# Nanobody substitutions against the plasmid stabilization system protein

Target, plasmid stabilization system protein from Bacteria, residues counted from 1 along the chain shown: MKYQVKPIKPRLSEYLNRYNLFEKWEKAKNFLANDLSHPSLNFEKIILKSTVFYSFRIDKKYRGICVLNKGRMEIILFTNHYK

Starting binder, a nanobody, also numbered straight along its chain rather than by an antibody scheme: QVQLQESGGGLVQAGGSLRLSCAASGRTFFLLNMGWFRQAPGKEREFVAAINRYGDSTYDADSVKGRFAISRDNAKNTVYLQMNSLKPEDTAVYYCAAILNENLVTPASSYDYWGQGTQVTVSS

In silico complex, binder last:
Amino acid sequence: MKYQVKPIKPRLSEYLNRYNLFEKWEKAKNFLANDLSHPSLNFEKIILKSTVFYSFRIDKKYRGICVLNKGRMEIILFTNHYK
Amino acid sequence: QVQLQESGGGLVQAGGSLRLSCAASGRTFFLLNMGWFRQAPGKEREFVAAINRYGDSTYDADSVKGRFAISRDNAKNTVYLQMNSLKPEDTAVYYCAAILNENLVTPASSYDYWGQGTQVTVSS
Repeated sequence: MKYQVKPIKPRLSEYLNRYNLFEKWEKAKNFLANDLSHPSLNFEKIILKSTVFYSFRIDKKYRGICVLNKGRMEIILFTNHYK
Repeated sequence: QVQLQESGGGLVQAGGSLRLSCAASGRTFFLLNMGWFRQAPGKEREFVAAINRYGDSTYDADSVKGRFAISRDNAKNTVYLQMNSLKPEDTAVYYCAAILNENLVTPASSYDYWGQGTQVTVSS
């Protein structure tokens, strides 16, 4: 199934800029749009309070968190505290 | 799920300071907005302060504005309440709470996860 990755909100762009993650994000975004199974993504399901989230790798330290709905993907945050 | 544990409560004289901590368990702390509430004997639980999941936006109740500051440390899975210029009317059990919501909210009924509370007593 293919998902359209929605534009990230300004807060998320600021995070990427602060930690110099723009190039790594663009690579991850290409995988998200084309192949969620790509090994470098390490795409994982997280369930909290009956809400489904997904985690994906941006690099060794950083991950993005997203939600999926009707062919669309919204990135809700980036973190280096996912273990 | 998420388990919350408050600490740092105690007895303090009016005008003093106290720092409360709330340790969160589980790997989902980074998704949660956090709040502090308090309940004095015979009163309803009231909102004190909230902080978003990013730690970059806070909201304080008018009764504590300028005296209390909420903060969080996502590396330690901990949220804090710095309480300054304490008054006897701040005496209450203080509760840490968490919610999975993009926006900061103040009603206690909106929060999904709660600690057991820590007693703060401010003497005259």

Every structure and every binding effect described here was computed; nothing was measured in a laboratory.

## 1. Arg53Tyr

Trial 1 made one substitution in CDR2 of the starting design, Arg53Tyr, and it was predicted to impair binding. In the starting design, Arg53 sat at the edge of the interface and made only slight contact with the target's Ile76 and Leu77. With tyrosine there, the model did not settle on a placement that could be trusted, so no new contacts can be read. The change replaced a long, charged side chain with an aromatic one, but the contacts do not show why that should cost anything. The starting design remained the running best.

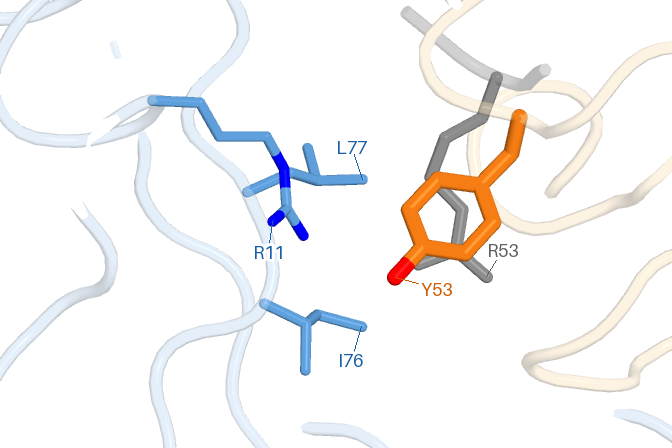
Close-up of Arg53Tyr, with the old side chain in gray, the new one in orange and the target's Arg11, Ile76 and Leu77 in blue. Throughout, dashed lines are the polar contacts of just the one model drawn; the description keeps to bonds found in a majority of the models.

## 2. Leu31Arg + Arg53Ser

Trial 2 paired a CDR1 substitution with one in CDR2, Leu31Arg + Arg53Ser, again on the starting design. The pair was strongly disfavored by the calculation. Leu31 had rested against the target's Leu48 and Phe53, two greasy side chains, while Arg53 had only light contact with Ile76 and Leu77. Neither new residue could be placed with confidence. A likely contributor is the positive charge that Leu31Arg brought to a hydrophobic patch, but the two changes were made together and their effects cannot be separated. The starting design was kept.

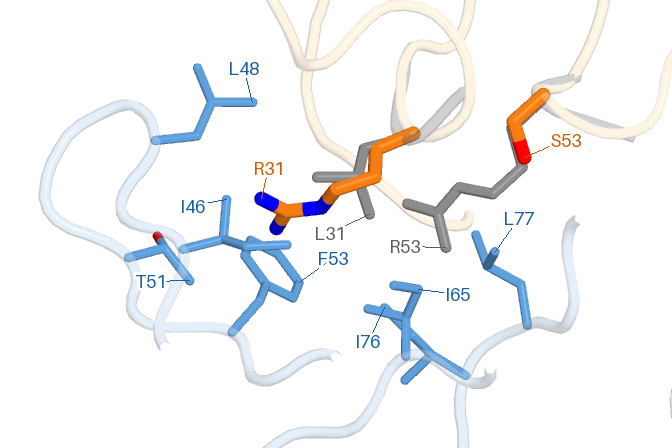
Close-up of Leu31Arg + Arg53Ser laid onto the earlier design's pose, with the target's Ile46, Leu48, Thr51, Phe53, Ile65, Ile76 and Leu77.

## 3. Leu100Phe + Glu102Gln

Trial 3 changed two CDR3 positions of the starting design, Leu100Phe + Glu102Gln, and was computed to be unfavorable. Leu100 had packed against the target's Leu48, Thr51 and Phe53. Glu102 had no lasting contact with the target, so its change from a charged side chain to a neutral one had no visible partner to disturb. The modelled placement of both new residues was too uncertain to interpret. Phenylalanine is bulkier than leucine and may have fitted poorly, though the trial cannot assign the loss to either substitution. The running best was still the starting design.

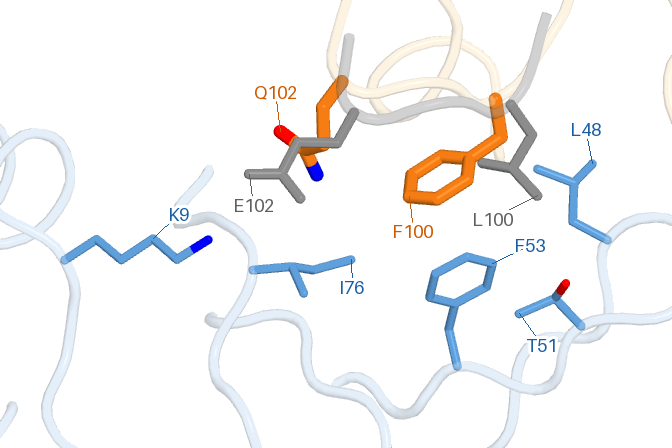
Close-up of Leu100Phe + Glu102Gln, with the target's Lys9, Leu48, Thr51, Phe53 and Ile76.

## 4. Thr28Phe

Trial 4 placed an aromatic residue in CDR1 of the starting design through Thr28Phe, and the substitution was predicted to boost binding by a large margin. Thr28 had touched only the target's Leu48. Phe28 covered both Leu48 and Ile46, and the likely reason for the gain is that a large hydrophobic side chain suits these two hydrophobic neighbors better than a small, partly polar one.

The surroundings shifted as well. The binder's Arg27 gave up its hydrogen bond and packing with Tyr82 and instead bonded to the backbone of the target's Lys83, while Leu31 lost its contact with Leu48. Thr28Phe was carried forward, making this design the running best.

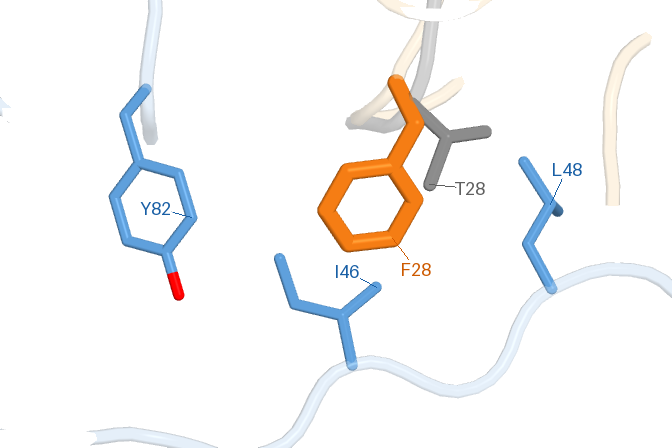
Close-up of Thr28Phe, with the target's Ile46, Leu48 and Tyr82.

## 5. Leu31Arg + Tyr54Met

Trial 5 combined Leu31Arg in CDR1 with Tyr54Met in CDR2, now on the design carrying Phe28. Together they were predicted to bind far more weakly. Before the change, Leu31 packed on the target's Phe53. Tyr54 lay against Arg11 and hydrogen-bonded to the backbone of Ile76. Methionine can still offer a hydrophobic surface, but its side chain cannot replace tyrosine's hydroxyl in such a bond, and arginine again put a charge where leucine had met an aromatic ring. Either change could plausibly hurt, and no trustworthy placement was obtained to help divide the blame. The running best did not change.

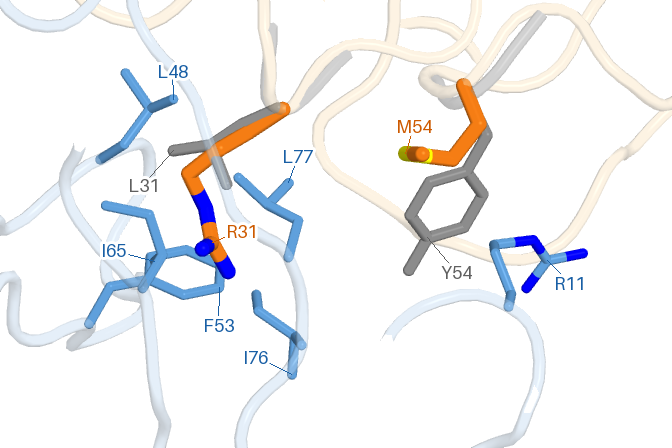
Close-up of Leu31Arg + Tyr54Met laid onto the earlier design's pose, with the target's Arg11, Leu48, Phe53, Ile65, Ile76 and Leu77.

## 6. Asp56Gly

Trial 6 removed a CDR2 side chain from the running best with Asp56Gly, which was computed to be highly unfavorable. Asp56 had formed a salt bridge with the target's Arg11. Glycine has no side chain with which to do so, and it kept no steady contact. Nearby, Tyr54 picked up a hydrogen bond to Arg11 and packed on Leu77, yet these gains did not offset the predicted loss. The simplest inference is that Arg11 needs a negative partner here. Asp56 was retained.

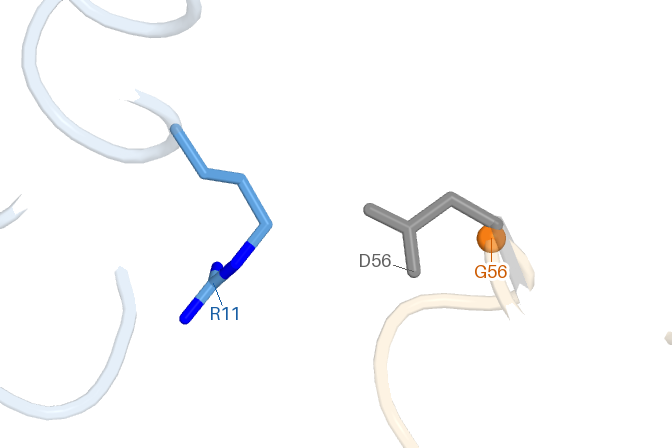
Close-up of Asp56Gly, with the target's Arg11.

## 7. Phe28Val + Tyr113Glu

Trial 7 joined a CDR1 change to a CDR3 change, Phe28Val + Tyr113Glu, on the running best. The calculation strongly disfavored the combination. Val28 still touched the target's Leu48 but no longer reached Ile46, as might be expected of a smaller side chain. Tyr113 had only grazed Leu48 and Lys49, whereas Glu113 formed a salt bridge with Lys49. Arg27 also regained a hydrogen bond to Tyr82. The design was therefore predicted to be much weaker despite new polar contacts; lost coverage by Phe28 may be part of the reason, but neither substitution was tested alone. Phe28 and Tyr113 both stayed.

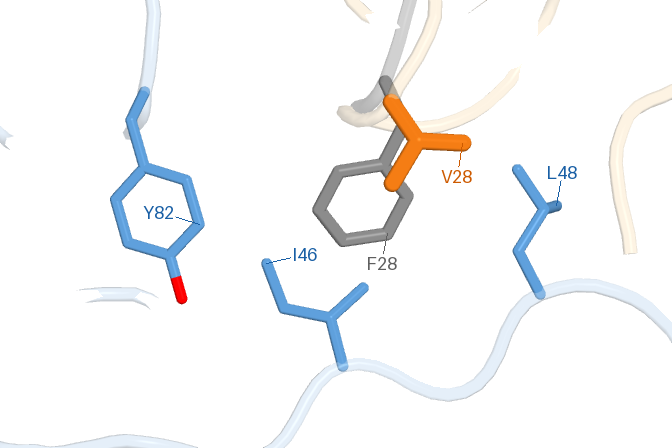
Close-up of Phe28Val, with the target's Ile46, Leu48 and Tyr82.

## 8. Leu32Asn

Trial 8 swapped a hydrophobic CDR1 residue for a polar one, Leu32Asn, and left predicted binding about the same. Leu32 had made only marginal contact with the target's Leu48, and Asn32 had no steady contact at all. Elsewhere, Phe28 gained packing on Tyr82 and Arg53 on Ile76, while Leu100 lost its contact with Phe53. With so little at stake at position 32 itself, a neutral result is unsurprising. The substitution was not carried forward.

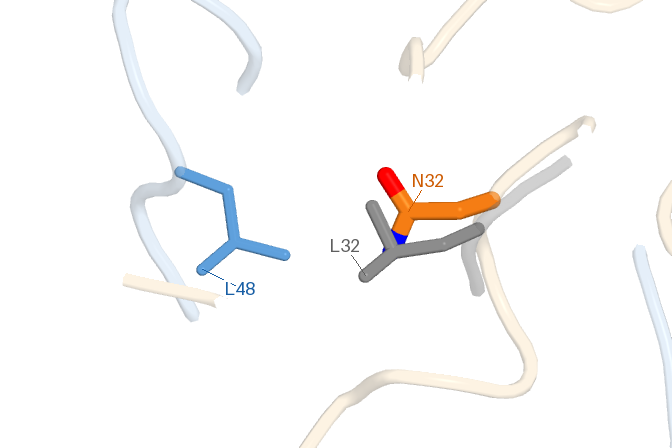
Close-up of Leu32Asn, with the target's Leu48.

## 9. Tyr54Trp

Trial 9 exchanged one aromatic CDR2 residue for a larger one, Tyr54Trp, on the running best. It was predicted to bind more weakly. Tyr54 had packed on the target's Arg11 and hydrogen-bonded to the backbone of Ile76. Trp54 stayed against Arg11 and added contact with Leu77, but the bond to Ile76 was gone. That missing bond is a reasonable explanation, since the aromatic packing survived. Tyrosine remained at position 54.

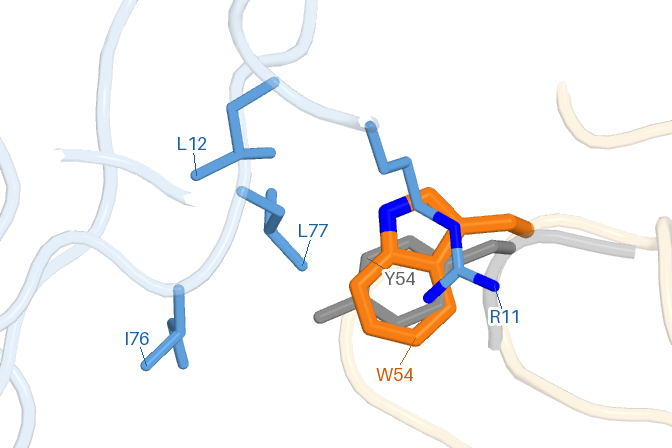
Close-up of Tyr54Trp, with the target's Arg11, Leu12, Ile76 and Leu77.

## 10. Leu100Arg

Trial 10 introduced a positive charge in CDR3 with Leu100Arg, and the substitution was predicted to diminish binding severely. Leu100 had packed on the target's Leu48, Thr51 and Phe53. Arg100 kept Leu48 and Thr51, added a hydrogen bond to Thr51 and also lay against Lys49, but contact with Phe53 disappeared. Leu31 gained packing on Leu48. Counting contacts would not have foretold this result; a probable cause is the placing of one positive side chain beside another, Lys49. Leu100 was kept in the running best.

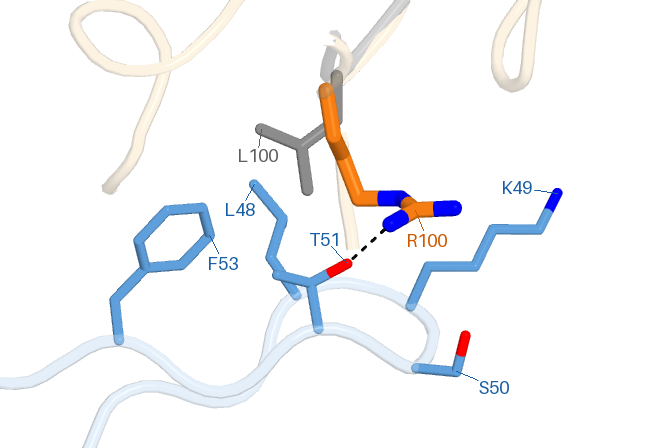
Close-up of Leu100Arg, with the target's Leu48, Lys49, Ser50, Thr51 and Phe53.

## 11. Asp112Tyr

Trial 11 replaced a charged CDR3 residue with an aromatic one, Asp112Tyr, and the calculation found essentially no difference. Asp112 had both packed on the target's Lys49 and formed a salt bridge with it. Tyr112 lost the salt bridge but still packed on the lysine. The retained packing may have compensated for the missing charge pair, which was evidently not decisive in this model. Asp112 remained in place.

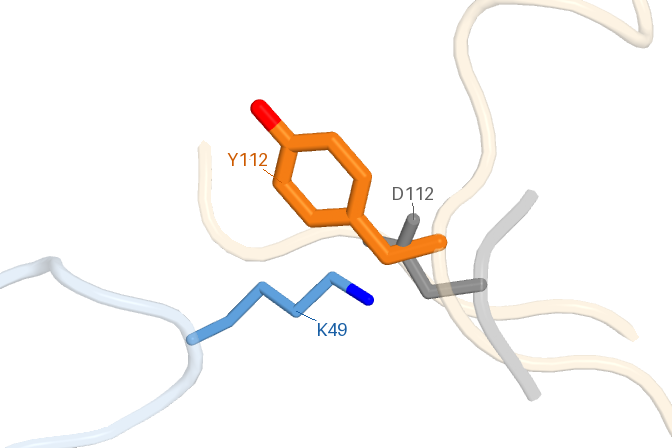
Close-up of Asp112Tyr, with the target's Lys49.

## 12. Leu31Trp

Trial 12 enlarged a hydrophobic CDR1 side chain through Leu31Trp, applied alone to the running best. It was computed to be strongly unfavorable. Leu31 had packed on the target's Phe53, while Trp31 touched Ile46, Leu48, Phe53, Ile65 and Ile76. That longer list came with a different overall placement of the nanobody on the target, so it was not a simple gain at one position. Tryptophan's bulk may have been too much for the original arrangement. Leu31 stayed.

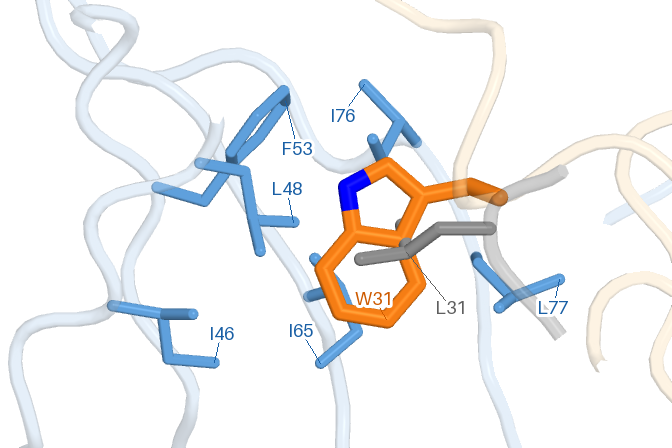
Close-up of Leu31Trp, with the target's Ile46, Leu48, Phe53, Ile65, Ile76 and Leu77.

## 13. Leu100Glu

Trial 13 returned to CDR3 with Leu100Glu, this time a negative charge, and it was predicted to improve binding. Leu100 had packed on the target's Leu48, Thr51 and Phe53. Glu100 packed on Leu48, Lys49, Ser50 and Thr51, and its side chain hydrogen-bonded to the backbone of Lys49, Ser50 and Thr51 as well as to the side chains of Ser50 and Thr51. A negatively charged, hydrogen-bonding residue plausibly suits this polar loop and its lysine, where arginine had not.

Leu31 also gained Ile65, and Arg53 gained Ile76. Asp112 lost its packing and salt bridge with Lys49, although its backbone now hydrogen-bonded to that residue. Glu100 joined Phe28 in the running best.

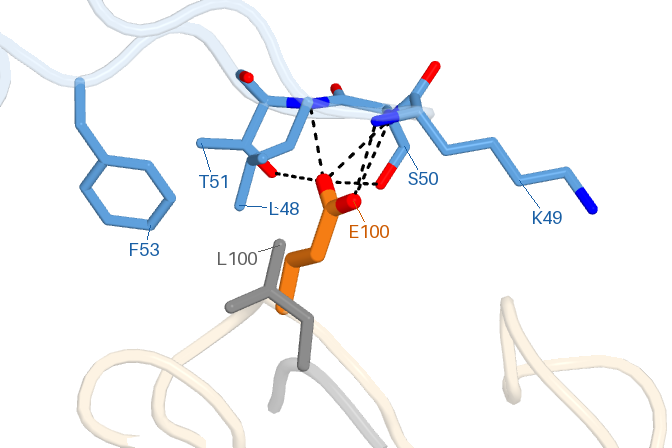
Close-up of Leu100Glu, with the target's Leu48, Lys49, Ser50, Thr51 and Phe53.

## 14. Asn101His + Ser110Asn

Trial 14 altered two more CDR3 residues, Asn101His + Ser110Asn, on the design with Phe28 and Glu100. The pair was favored by the calculation. Neither original residue had steady contact with the target, and neither replacement acquired any. The one listed gain was at Asp112, which packed on Lys49 again. That is too little to explain the improvement, and the trial does not show which substitution mattered. Both were carried forward into the new running best.

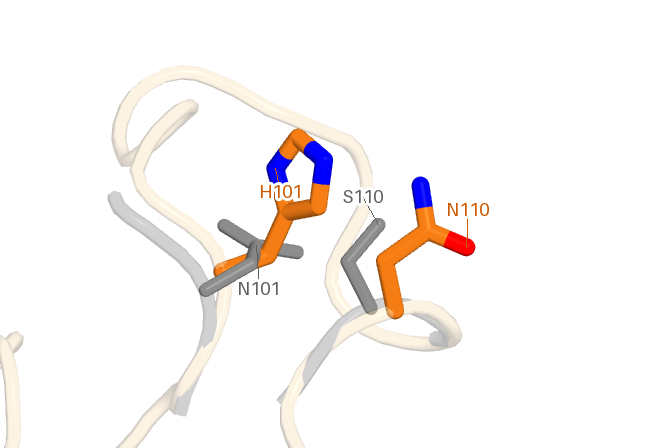
Close-up of Asn101His + Ser110Asn, with no target residue near enough to be drawn.

## 15. Tyr54Trp

Trial 15 repeated Tyr54Trp in CDR2, now with Phe28, Glu100, His101 and Asn110 present. This time predicted binding was about unchanged. Trp54 packed on the target's Arg11 and Ile76 and, unlike in the earlier background, kept the hydrogen bond to the backbone of Ile76. Leu31 also gained contact with Leu48. Keeping that bond may be why the larger aromatic residue was tolerated here. With no advantage computed, Tyr54 was left in the running best.

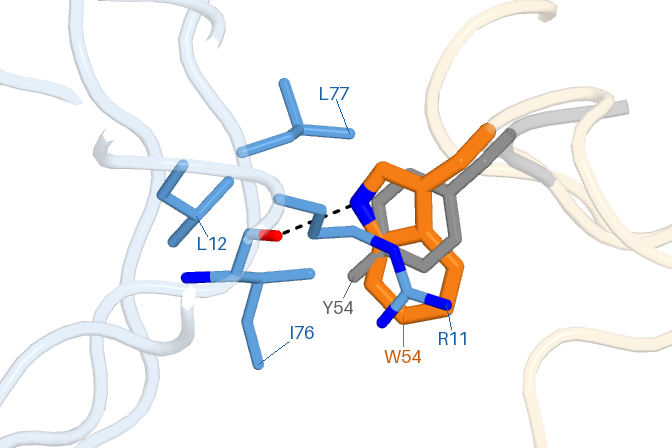
Close-up of Tyr54Trp in the later design, with the target's Arg11, Leu12, Ile76 and Leu77.

## 16. Tyr54Gln

Trial 16 replaced the same CDR2 residue with a polar, non-aromatic one, Tyr54Gln, and was predicted to impair binding. Gln54 still packed on the target's Arg11 but lost the hydrogen bond to the backbone of Ile76. Around it, Phe30 gained Tyr82, Arg53 gained Leu77, and Leu31 exchanged Leu77 for Leu48. These rearrangements did not make up for the change in the model; loss of both the aromatic ring and the Ile76 bond is a likely reason. The running best kept Tyr54.

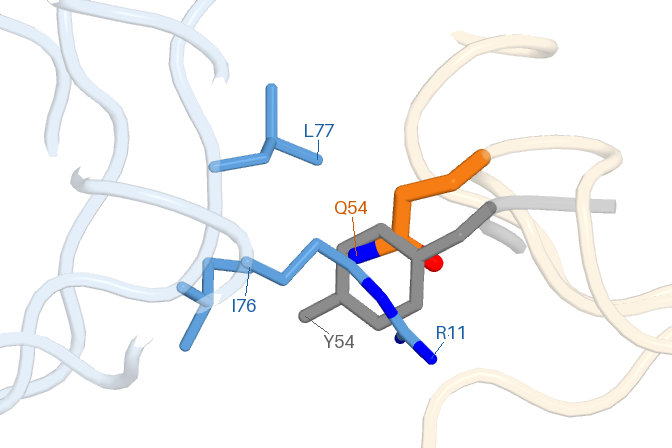
Close-up of Tyr54Gln, with the target's Arg11, Ile76 and Leu77.

## Final design

The overall best was the design reached in trial 14, carrying Thr28Phe + Leu100Glu + Asn101His + Ser110Asn. It was predicted to bind far more tightly than the starting design, with a confidently modelled interface.

Final binder: QVQLQESGGGLVQAGGSLRLSCAASGRFFFLLNMGWFRQAPGKEREFVAAINRYGDSTYDADSVKGRFAISRDNAKNTVYLQMNSLKPEDTAVYYCAAIEHENLVTPASNYDYWGQGTQVTVSS

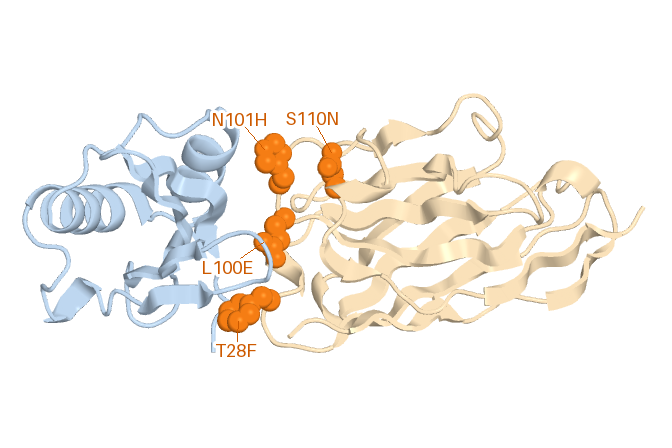
The whole final complex, with the target in pale blue, the binder in pale orange and the side chains that differ from the start as orange spheres.

## What this target wants from a binder

The predictions favor a hydrophobic CDR1. Position 28 calls for a large aromatic side chain over the target's Ile46 and Leu48; threonine was clearly poorer, and valine fell short in a paired trial. Position 31 favors leucine, which in the final model packs on Ile46, Phe53, Ile65 and Leu77. Tryptophan was strongly disfavored there, and arginine appeared only in pairs that did badly.

In CDR2, the calculations favor an acidic residue at position 56 to pair with the target's Arg11. Position 54 is best served by an aromatic residue that packs on Arg11 and also hydrogen-bonds to the backbone of Ile76. Tyrosine did both, while tryptophan was neutral only when it kept that bond. Arg53 is worth leaving alone, although the reason is unclear.

In CDR3, position 100 favors glutamate, which can hydrogen-bond along the loop from Lys49 to Thr51. Arginine beside Lys49 is best avoided, and phenylalanine did poorly in a paired trial. Position 112 looks more forgiving, since tyrosine matched aspartate. The joint change at 101 and 110 was favored without a visible cause, so it offers a result to retain rather than a rule to apply elsewhere.